Researcher: The starting design is a nanobody against UDP-N-acetylmuramoylalanine--D-glutamate ligase from Alicyclobacillus, possibly just one domain of it.

Target sequence: MYGGFILLEVCDANPAATSELYGLENEYPGLSVMENSCMSECELCAARPYVFLNGELLAASPVEDLMLLIRSRLNQLFADDTETSM

Starting nanobody: QVQLQESGGGLVQAGGSLRLSCAASERSSSLLEWGWFRQAPGREREFLAQIVWFAGLTYYAESVKDRTTISRDNAKNTVYLEMNNLNADDTGIYFCAAARYVLLGGDEEFDYWGQGTQVTVSS

Predicted complex (target, then binder):
């Protein structure tokens, strides 16, 4: 993980696009949450909550489970970022 | 490039326990979700368990959840499957799988598959 910032991308039409998700920027210094327009009718966009976190797809249903995944991954990524080993 | 290798199969007595291991050929931090499947002759491949590597979150097939445990060892880049109280219906080829994404709560698709290890339960 390269240290500087972490990008969380969400489709604005997806159930994951909630105030809680956007509020993560306040909890994780160096995190950017970017809202994208999704015009695709792909199975992920239509069927279940999902995000891309630094390009990695995380999907879960319900949204609460996705938020758990996102926070777990962010906690790991931020810990790795501050604990860069030789 | 990533290759998964199962081990720990073989002959097991009815009522006994199974402990399988799955190791990746190279350490890969991008394998986010791991799972175990099995297939008996003439039957469709059956999902058993999955684990989200970075969170330790697990999900089990209802049919085996009471006697099955999936776990991981971060230092060894290895995932394990334990299953207790085996019976003849547990005979089959057990497969490890992994993916570079997490898809919980839906049909699971995995990018990488091991070759499988035979487990035979004797009565």
């Amino acid at each position: 993980m390269y240290g500087g910032f972490i990008l969380l991308e969400v489709c604005d039409a997806n159930p994951a696009a909630t105030s809680e998700l956007y509020g993560l920027e306040n909890e994780y210094p160096g995190l950017s949450v970017m809202e994208n327009s999704c015009m695709s009718e792909c199975e992920l966009c239509a069927a279940r909550p999902y995000v891309f976190l630094n390009g990695e797809l995380l999907a879960a249903s319900p949204v609460e489970d996705l938020m758990l995944l996102i926070r777990s991954r962010l906690n790991q990524l931020f810990a790795d970022d501050t604990e860069t080993s030789m | 490039q990533v290759q998964l290798q199962e081990s720990g199969g073989g002959l097991v007595q009815a009522g006994g326990s199974l402990r399988l291991s799955c190791a990746a050929s190279e350490r890969s931090s991008s394998l986010l979700e791991w799972g175990w499947f099995r297939q008996a002759p003439g039957r469709e491949r059956e999902f058993l368990a999955q684990i989200v590597w970075f969170a330790g979150l697990t999900y089990y097939a209802e049919s085996v959840k009471d006697r099955t445990t999936i776990s991981r060892d971060n230092a060894k880049n290895t995932v394990y499957l334990e299953m207790n109280n085996l019976n003849a219906d547990d005979t089959g080829i057990y497969f490890c799988a992994a993916a570079r994404y997490v898809l919980l709560g839906g049909d699971e698709e995995f990018d990488y598959w091991g070759q499988g290890t035979q487990v035979t339960v004797s009565s």

Numbering runs sequentially along each chain, with no antibody scheme. How does the nanobody sit?

Modeller: Its CDR3 lies along a target strand, with Val102 making backbone hydrogen bonds to target Leu57 and Ala59, and Leu104 to Ala59. Binder Tyr101 and Leu103 rest against target Leu57. CDR2 covers a target helix: binder Val52, Phe54 and Leu57 all meet its Leu69, as do Val102 and Leu104. In CDR1, Leu32 touches target Glu56. All structures and outcomes here come from computational prediction, and real binding may differ.

Researcher: With that as the baseline, characterise the predicted outcome of mutating binder Glu33 to Met and Gly106 to Pro.

Modeller: Essentially unchanged binding is predicted. Position 33 in CDR1 has no steady target contact with either side chain. Gly106 in CDR3 only grazes target Arg48, and proline gives that up, apparently at little cost. The baseline stays.

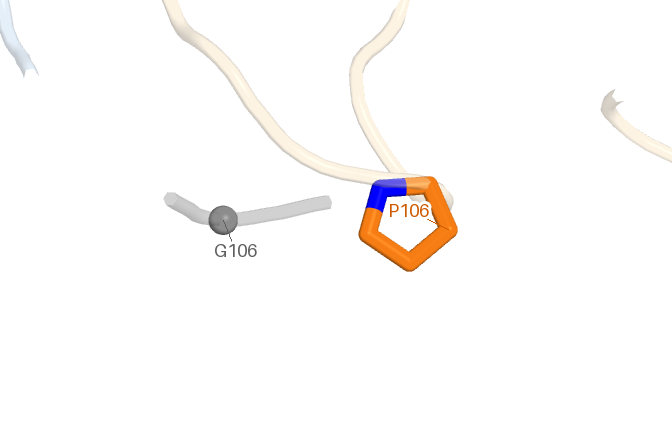
Gly106 to Pro, with the old binder laid onto the new pose, the old residue gray and the new orange; target residues, blue in these close-ups, are too distant to be drawn. Dashes in these pictures mark polar contacts in a single prediction; some don't hold up in repeat predictions, and the text doesn't count them.

Researcher: Does Val102 to Phe, with Leu104 to Tyr and Gly106 to Gln, leave the target bound more firmly?

Modeller: No, far less firmly in the prediction, which finds no reliable pose. Val102 and Leu104 hold the strand pairing while fitting against target Leu58, Ala60 and Leu69. Aromatic rings may be too bulky there, though no mutation is tested separately.

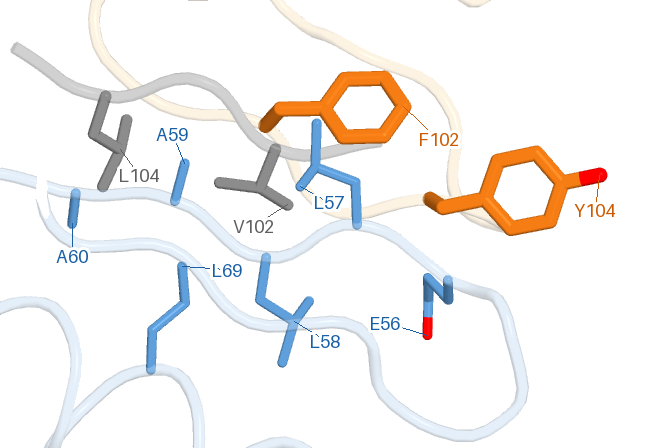
Val102 to Phe and Leu104 to Tyr, with target Glu56 through Ala60 and Leu69.

Researcher: Compare Phe54 to Asp plus Leu103 to Pro with the baseline. Which should bind more tightly?

Modeller: The baseline, by a wide predicted margin; the candidate has no dependable placement. Phe54 lies across target Leu69, Ser72 and Arg73, a surface that a small charged aspartate would cover poorly. Proline could also distort the paired stretch of CDR3, where Leu103 meets target Leu57. Either might be responsible.

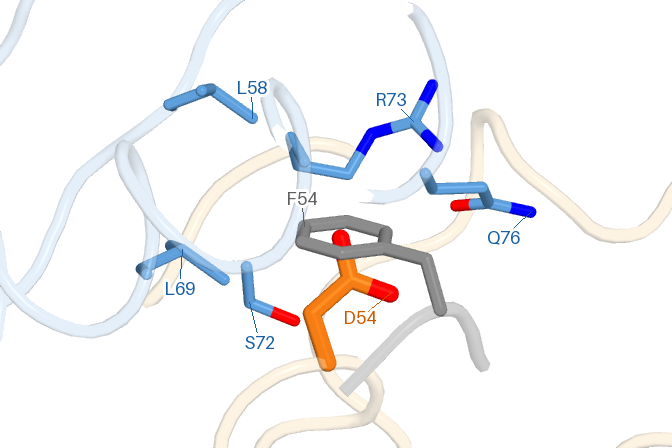
Phe54 to Asp, with target Leu58, Leu69, Ser72, Arg73 and Gln76.

Researcher: What is the net effect of binder Leu57 to Asp?

Modeller: A large predicted loss, with no convincing pose left. This CDR2 leucine nestles against target Leu68 and Leu69. Aspartate probably fails because it removes hydrophobic surface and puts a charge where it would have to shed water without a partner.

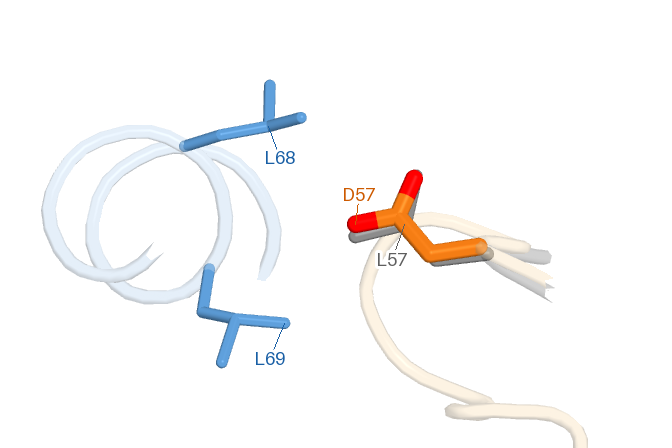
Binder Leu57 to Asp, laid onto the earlier pose, with target Leu68 and Leu69.

Researcher: What is the expected effect of Leu104 to Ile with Gly106 to Phe?

Modeller: Neutral. Ile104 keeps the backbone bond to target Ala59 and the contact with Ala60, but no longer reaches Leu69. Phe106 leans on target Arg48, which glycine only brushed. The changes may offset each other or both matter little, and neither is kept.

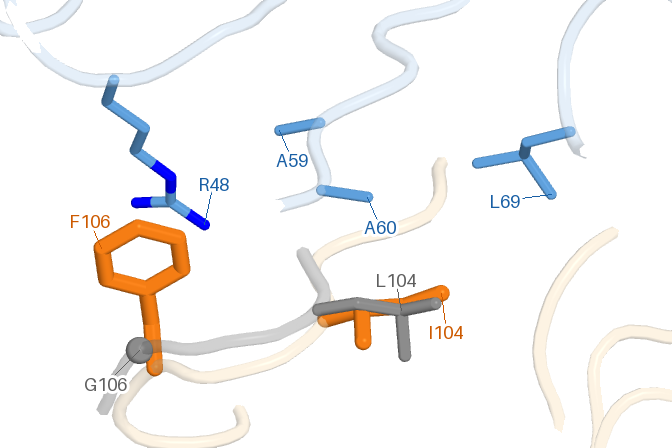
Leu104 to Ile and Gly106 to Phe, with target Arg48, Ala59, Ala60 and Leu69.

Researcher: Rate binder Phe54 to Leu, Leu57 to Ile and Asp107 to Asn: helps, hurts or neutral?

Modeller: It hurts predicted binding badly, and the pose becomes uncertain. Both CDR2 positions stay hydrophobic, but one loses its flat ring and the other branches closer to the backbone, so shape may matter against the target helix. Asp107, which skims target Arg48, also loses its charge, so the cause is unresolved.

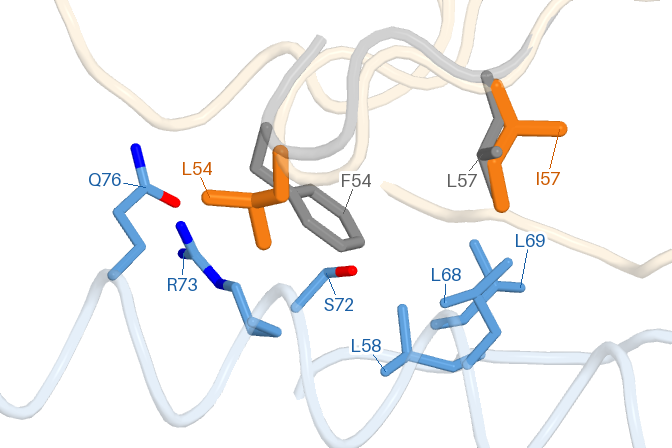
Binder Phe54 to Leu and Leu57 to Ile, laid onto the earlier pose, with target Leu68, Leu69, Ser72 and Arg73.

Researcher: How would you characterise Phe54 to Ser alone?

Modeller: Severely impaired binding is predicted, with no trustworthy pose. This isolates position 54. Serine is too small to span target Leu69, Ser72 and Arg73, which suggests that the ring is a main anchor.

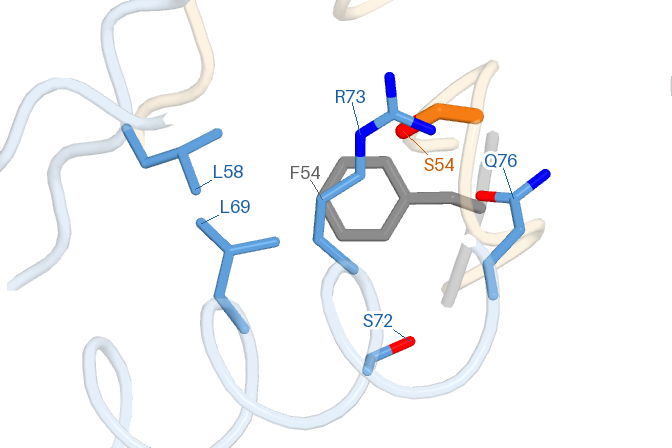
Phe54 to Ser, with target Leu58, Leu69, Ser72, Arg73 and Gln76.

Researcher: I'm curious whether binder Phe54 to Val, Leu57 to Ile and Tyr101 to Leu give a firmer hold.

Modeller: No, a much weaker one is expected, and the complex is not placed reliably. Valine offers the target helix far less surface than phenylalanine. That could suffice, so we learn little about isoleucine beside target Leu68 and Leu69, or about replacing the tyrosine against target Leu57.

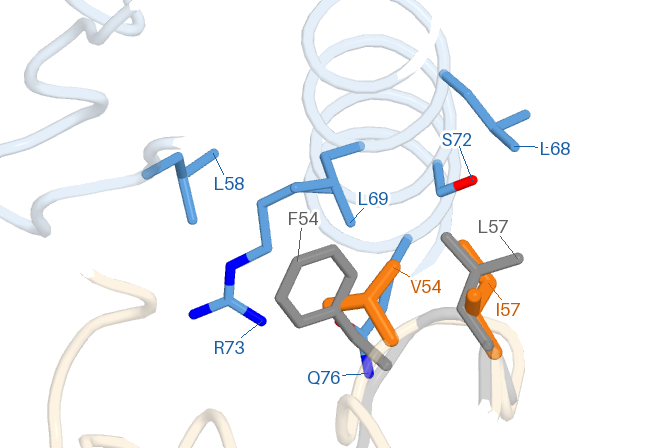
Binder Phe54 to Val and Leu57 to Ile, laid onto the earlier pose, with target Leu68, Leu69, Ser72 and Arg73.

Researcher: Which binds more tightly, the baseline or a candidate with binder Leu57 to Met and Tyr101 to Arg?

Modeller: The candidate, as predicted, and it becomes the baseline. Met57 keeps target Leu68 and Leu69 and also reaches Asp65, plausibly because it is longer and more flexible. Arg101 rests on target Leu57 as tyrosine did, and its charge may suit this acidic target. The credit cannot be divided. Nearby, binder Leu104 leaves Leu69 and bonds through its backbone to target Arg48, Leu103 shifts onto Arg48, and Phe54 adds target Leu58.

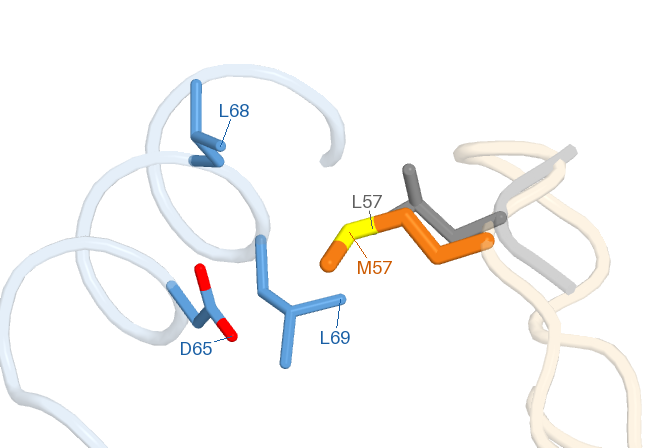
Binder Leu57 to Met, with target Asp65, Leu68 and Leu69.

Researcher: What is the net effect of Leu103 to Ile, Leu104 to Val and Gly106 to Pro on that baseline?

Modeller: No net effect is predicted, so the baseline stands. Ile103 trades target Arg48 for target Leu57. Val104 keeps the Ala59 backbone bond and touches Ala60, but loses the bond to Arg48, which Pro106 just skims. Binder Met57 slips off target Asp65. The gains and losses seem to balance.

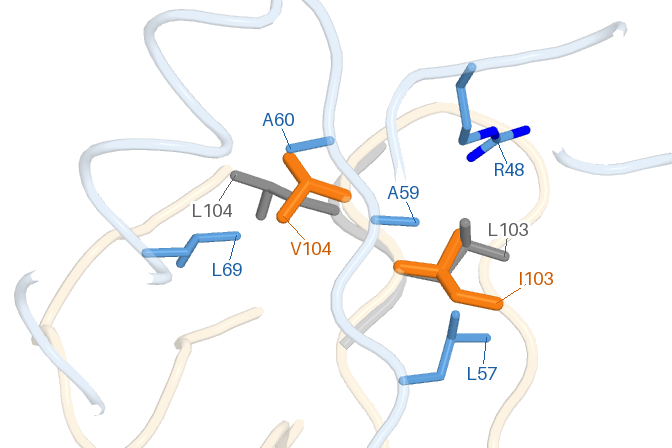
Leu104 to Val and Leu103 to Ile, with target Arg48, Leu57, Ala59, Ala60 and Leu69.

Researcher: And Leu104 to Ser?

Modeller: Negative, in the prediction. Ser104 retains the backbone bond to target Arg48 but loses the one to Ala59. Leucine, isoleucine and valine all keep that bond, so a hydrophobic side chain probably helps seat the backbone against the target strand.

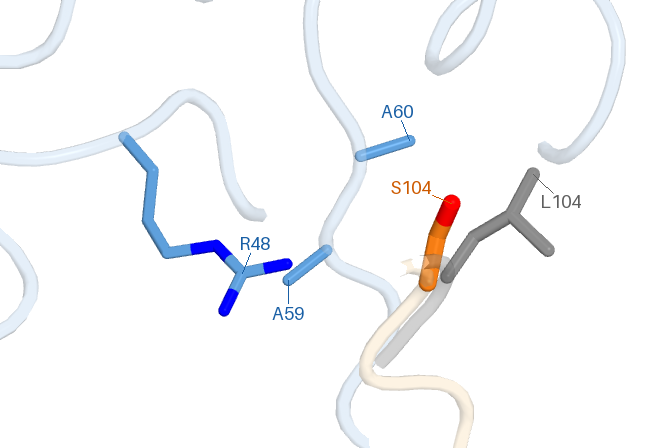
Leu104 to Ser, with target Arg48, Ala59 and Ala60.

Researcher: Does Phe54 to Lys with Leu103 to Met help, hurt or do neither?

Modeller: It is predicted to hurt greatly, leaving no credible pose. Lysine replaces the ring on target Leu58, Leu69, Ser72 and Arg73 with a thin chain whose charge may repel Arg73. Methionine's effect, where Leu103 meets target Arg48, cannot be separated out.

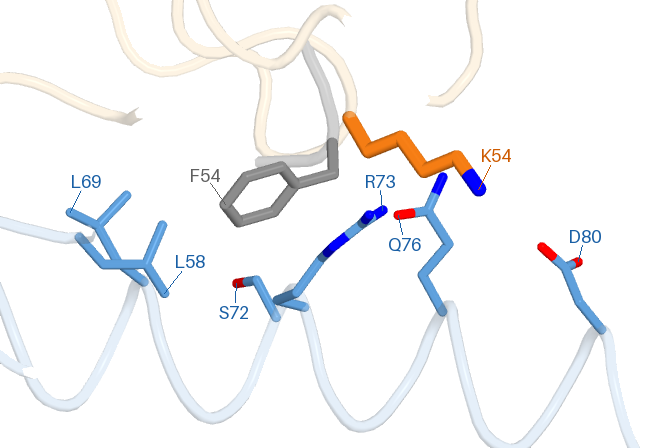
Phe54 to Lys, laid onto the earlier pose, with target Leu58, Leu69, Ser72, Arg73, Gln76 and Asp80.

Researcher: Characterise Leu103 to Ile, Leu104 to Val and Glu108 to Ala.

Modeller: Improved binding is predicted, and all three are carried forward. Ile103 again moves to target Leu57, and Val104 holds Ala59 and Ala60 without the Arg48 bond. Binder Asp107 gains a salt bridge with Arg48, although Met57 loses target Asp65 and Val102 loses Leu69. Position 108 has no steady contact before or after, so any effect is presumably indirect, perhaps through removing negative charge or letting Asp107 settle.

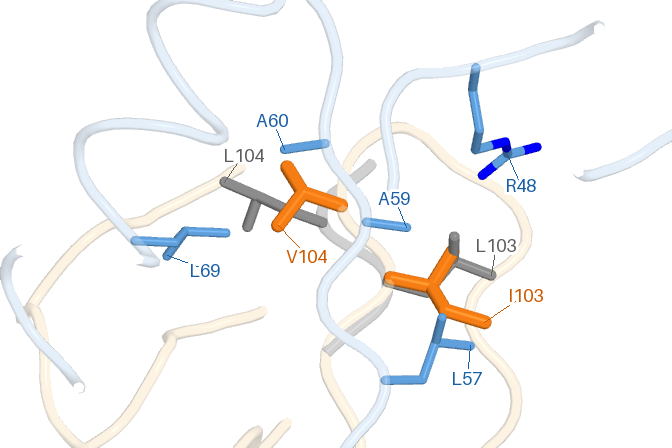
Leu104 to Val and Leu103 to Ile, with target Arg48, Leu57, Ala59, Ala60 and Leu69.

Researcher: Would Gly106 to Pro by itself now leave the target bound more firmly?

Modeller: Yes, more firmly by prediction, making this the baseline. Neither residue steadily touches the target, yet binder Met57 regains target Asp65 and the Val104 backbone bonds to Arg48. Proline may restrict CDR3 to a useful shape. This design differs from the earlier neutral Ile103, Val104 and Pro106 candidate only by Ala108, which suggests that the alanine contributes too.

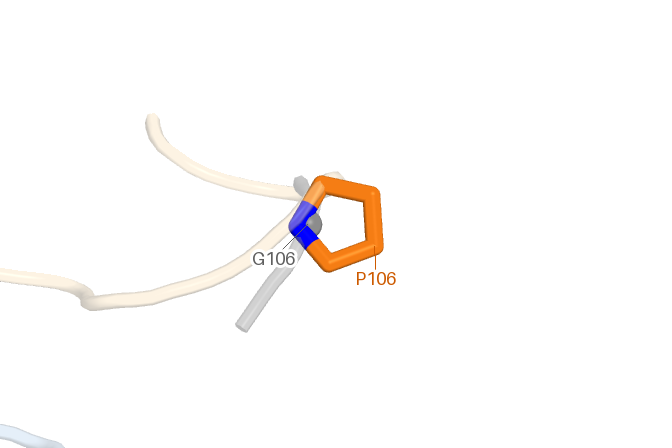
Gly106 to Pro, with no target residue near enough to be drawn.

Researcher: Compare Ser29 to Ala plus Phe54 to Tyr with the baseline. Which is tighter?

Modeller: The baseline is expected to be. Tyr54 stays on target Ser72 and Arg73 and hydrogen-bonds to the Leu69 backbone, but loses the packing against Leu58 and Leu69. Ala29 in CDR1 gives up serine's faint contact with Arg73. The new bond may not repay the lost hydrophobic fit, though either mutation could contribute.

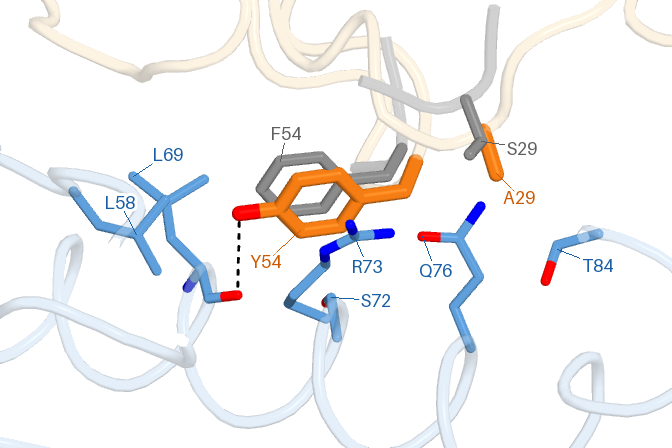
Phe54 to Tyr and Ser29 to Ala, with target Leu58, Leu69, Ser72, Arg73, Gln76 and Thr84.

Researcher: What is the net effect of Leu32 to Asn, Phe54 to Leu and Ile103 to Val?

Modeller: A heavy predicted loss, without a well-defined pose. The mutations alter the side chain against target Glu56, remove the ring from the helix and shorten the side chain against target Leu57. Given the earlier candidates, I suspect position 54 most, but it is not isolated.

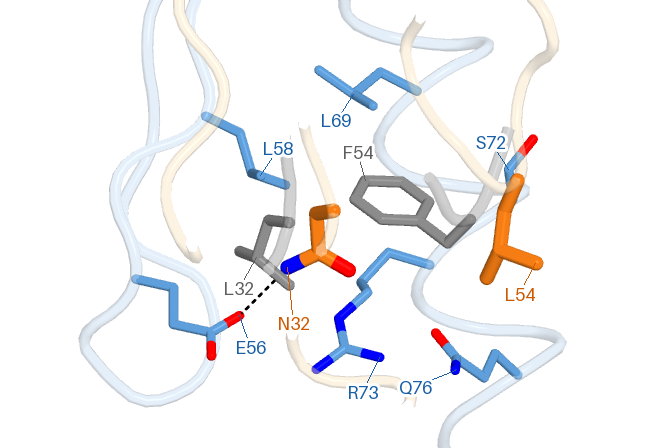
Phe54 to Leu and Leu32 to Asn, with target Glu56, Leu58, Leu69, Ser72, Arg73 and Gln76.

Researcher: What do you expect from binder Phe54 to Thr, Met57 to Val and Arg100 to Tyr?

Modeller: Negative, strongly so, with no reliable pose predicted. Short, branched threonine and valine probably cannot cover the target helix from Asp65 to Arg73 as phenylalanine and methionine do. Arg100 only brushes target Glu56, and its share is unknown.

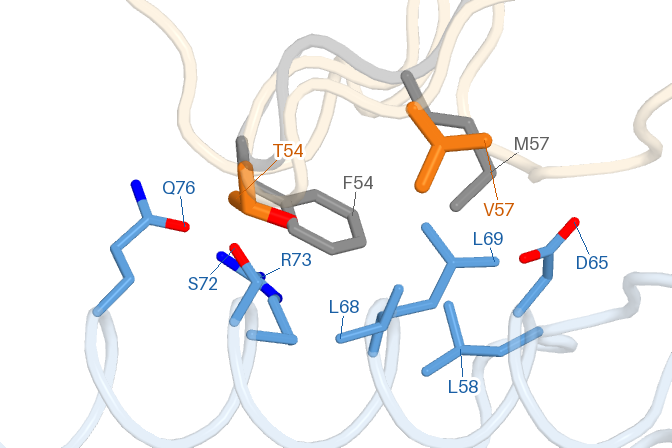
Binder Phe54 to Thr and Met57 to Val, with target Leu58, Asp65, Leu68, Leu69, Ser72 and Arg73.

Researcher: Which design is best overall?

Modeller: The one carrying Leu57 to Met, Tyr101 to Arg, Leu103 to Ile, Leu104 to Val, Gly106 to Pro and Glu108 to Ala. It is predicted to bind far better than the start, with moderate confidence in its interface.

Final nanobody: QVQLQESGGGLVQAGGSLRLSCAASERSSSLLEWGWFRQAPGREREFLAQIVWFAGMTYYAESVKDRTTISRDNAKNTVYLEMNNLNADDTGIYFCAAARRVIVGPDAEFDYWGQGTQVTVSS

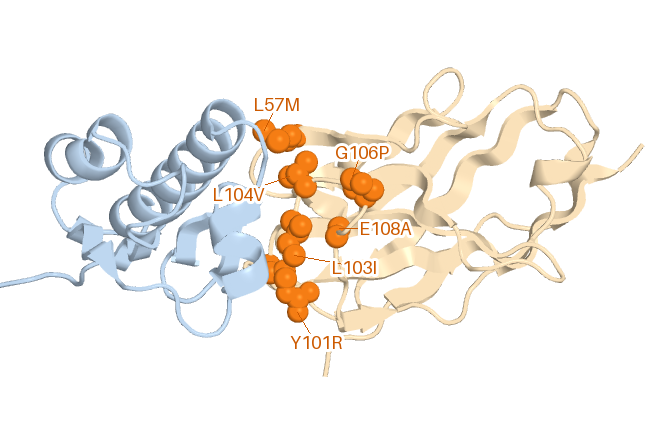
The whole final complex, with the target pale blue, the binder pale orange and side chains that differ from the start as orange spheres.

Researcher: What does this target want from a binder?

Modeller: The predictions favor hydrophobic cover on its helix and backbone pairing with its strand. On the helix, they favor phenylalanine at binder position 54, Val52 beside target Leu69, and a long hydrophobic side chain such as methionine at 57. Along the strand, they favor compact aliphatic residues at binder positions 102 to 104, with Arg101 against target Leu57 and Leu32 against target Glu56. Binder Asp107 pairs with target Arg48, while Pro106 and Ala108 seem to help indirectly in this setting.

They disfavor aspartate at binder position 57, serine at 104 and, less certainly, aromatics at 102 and 104 together or proline at 103. Above all, every candidate that replaces Phe54 is predicted to bind worse, and only the one with tyrosine keeps a dependable pose.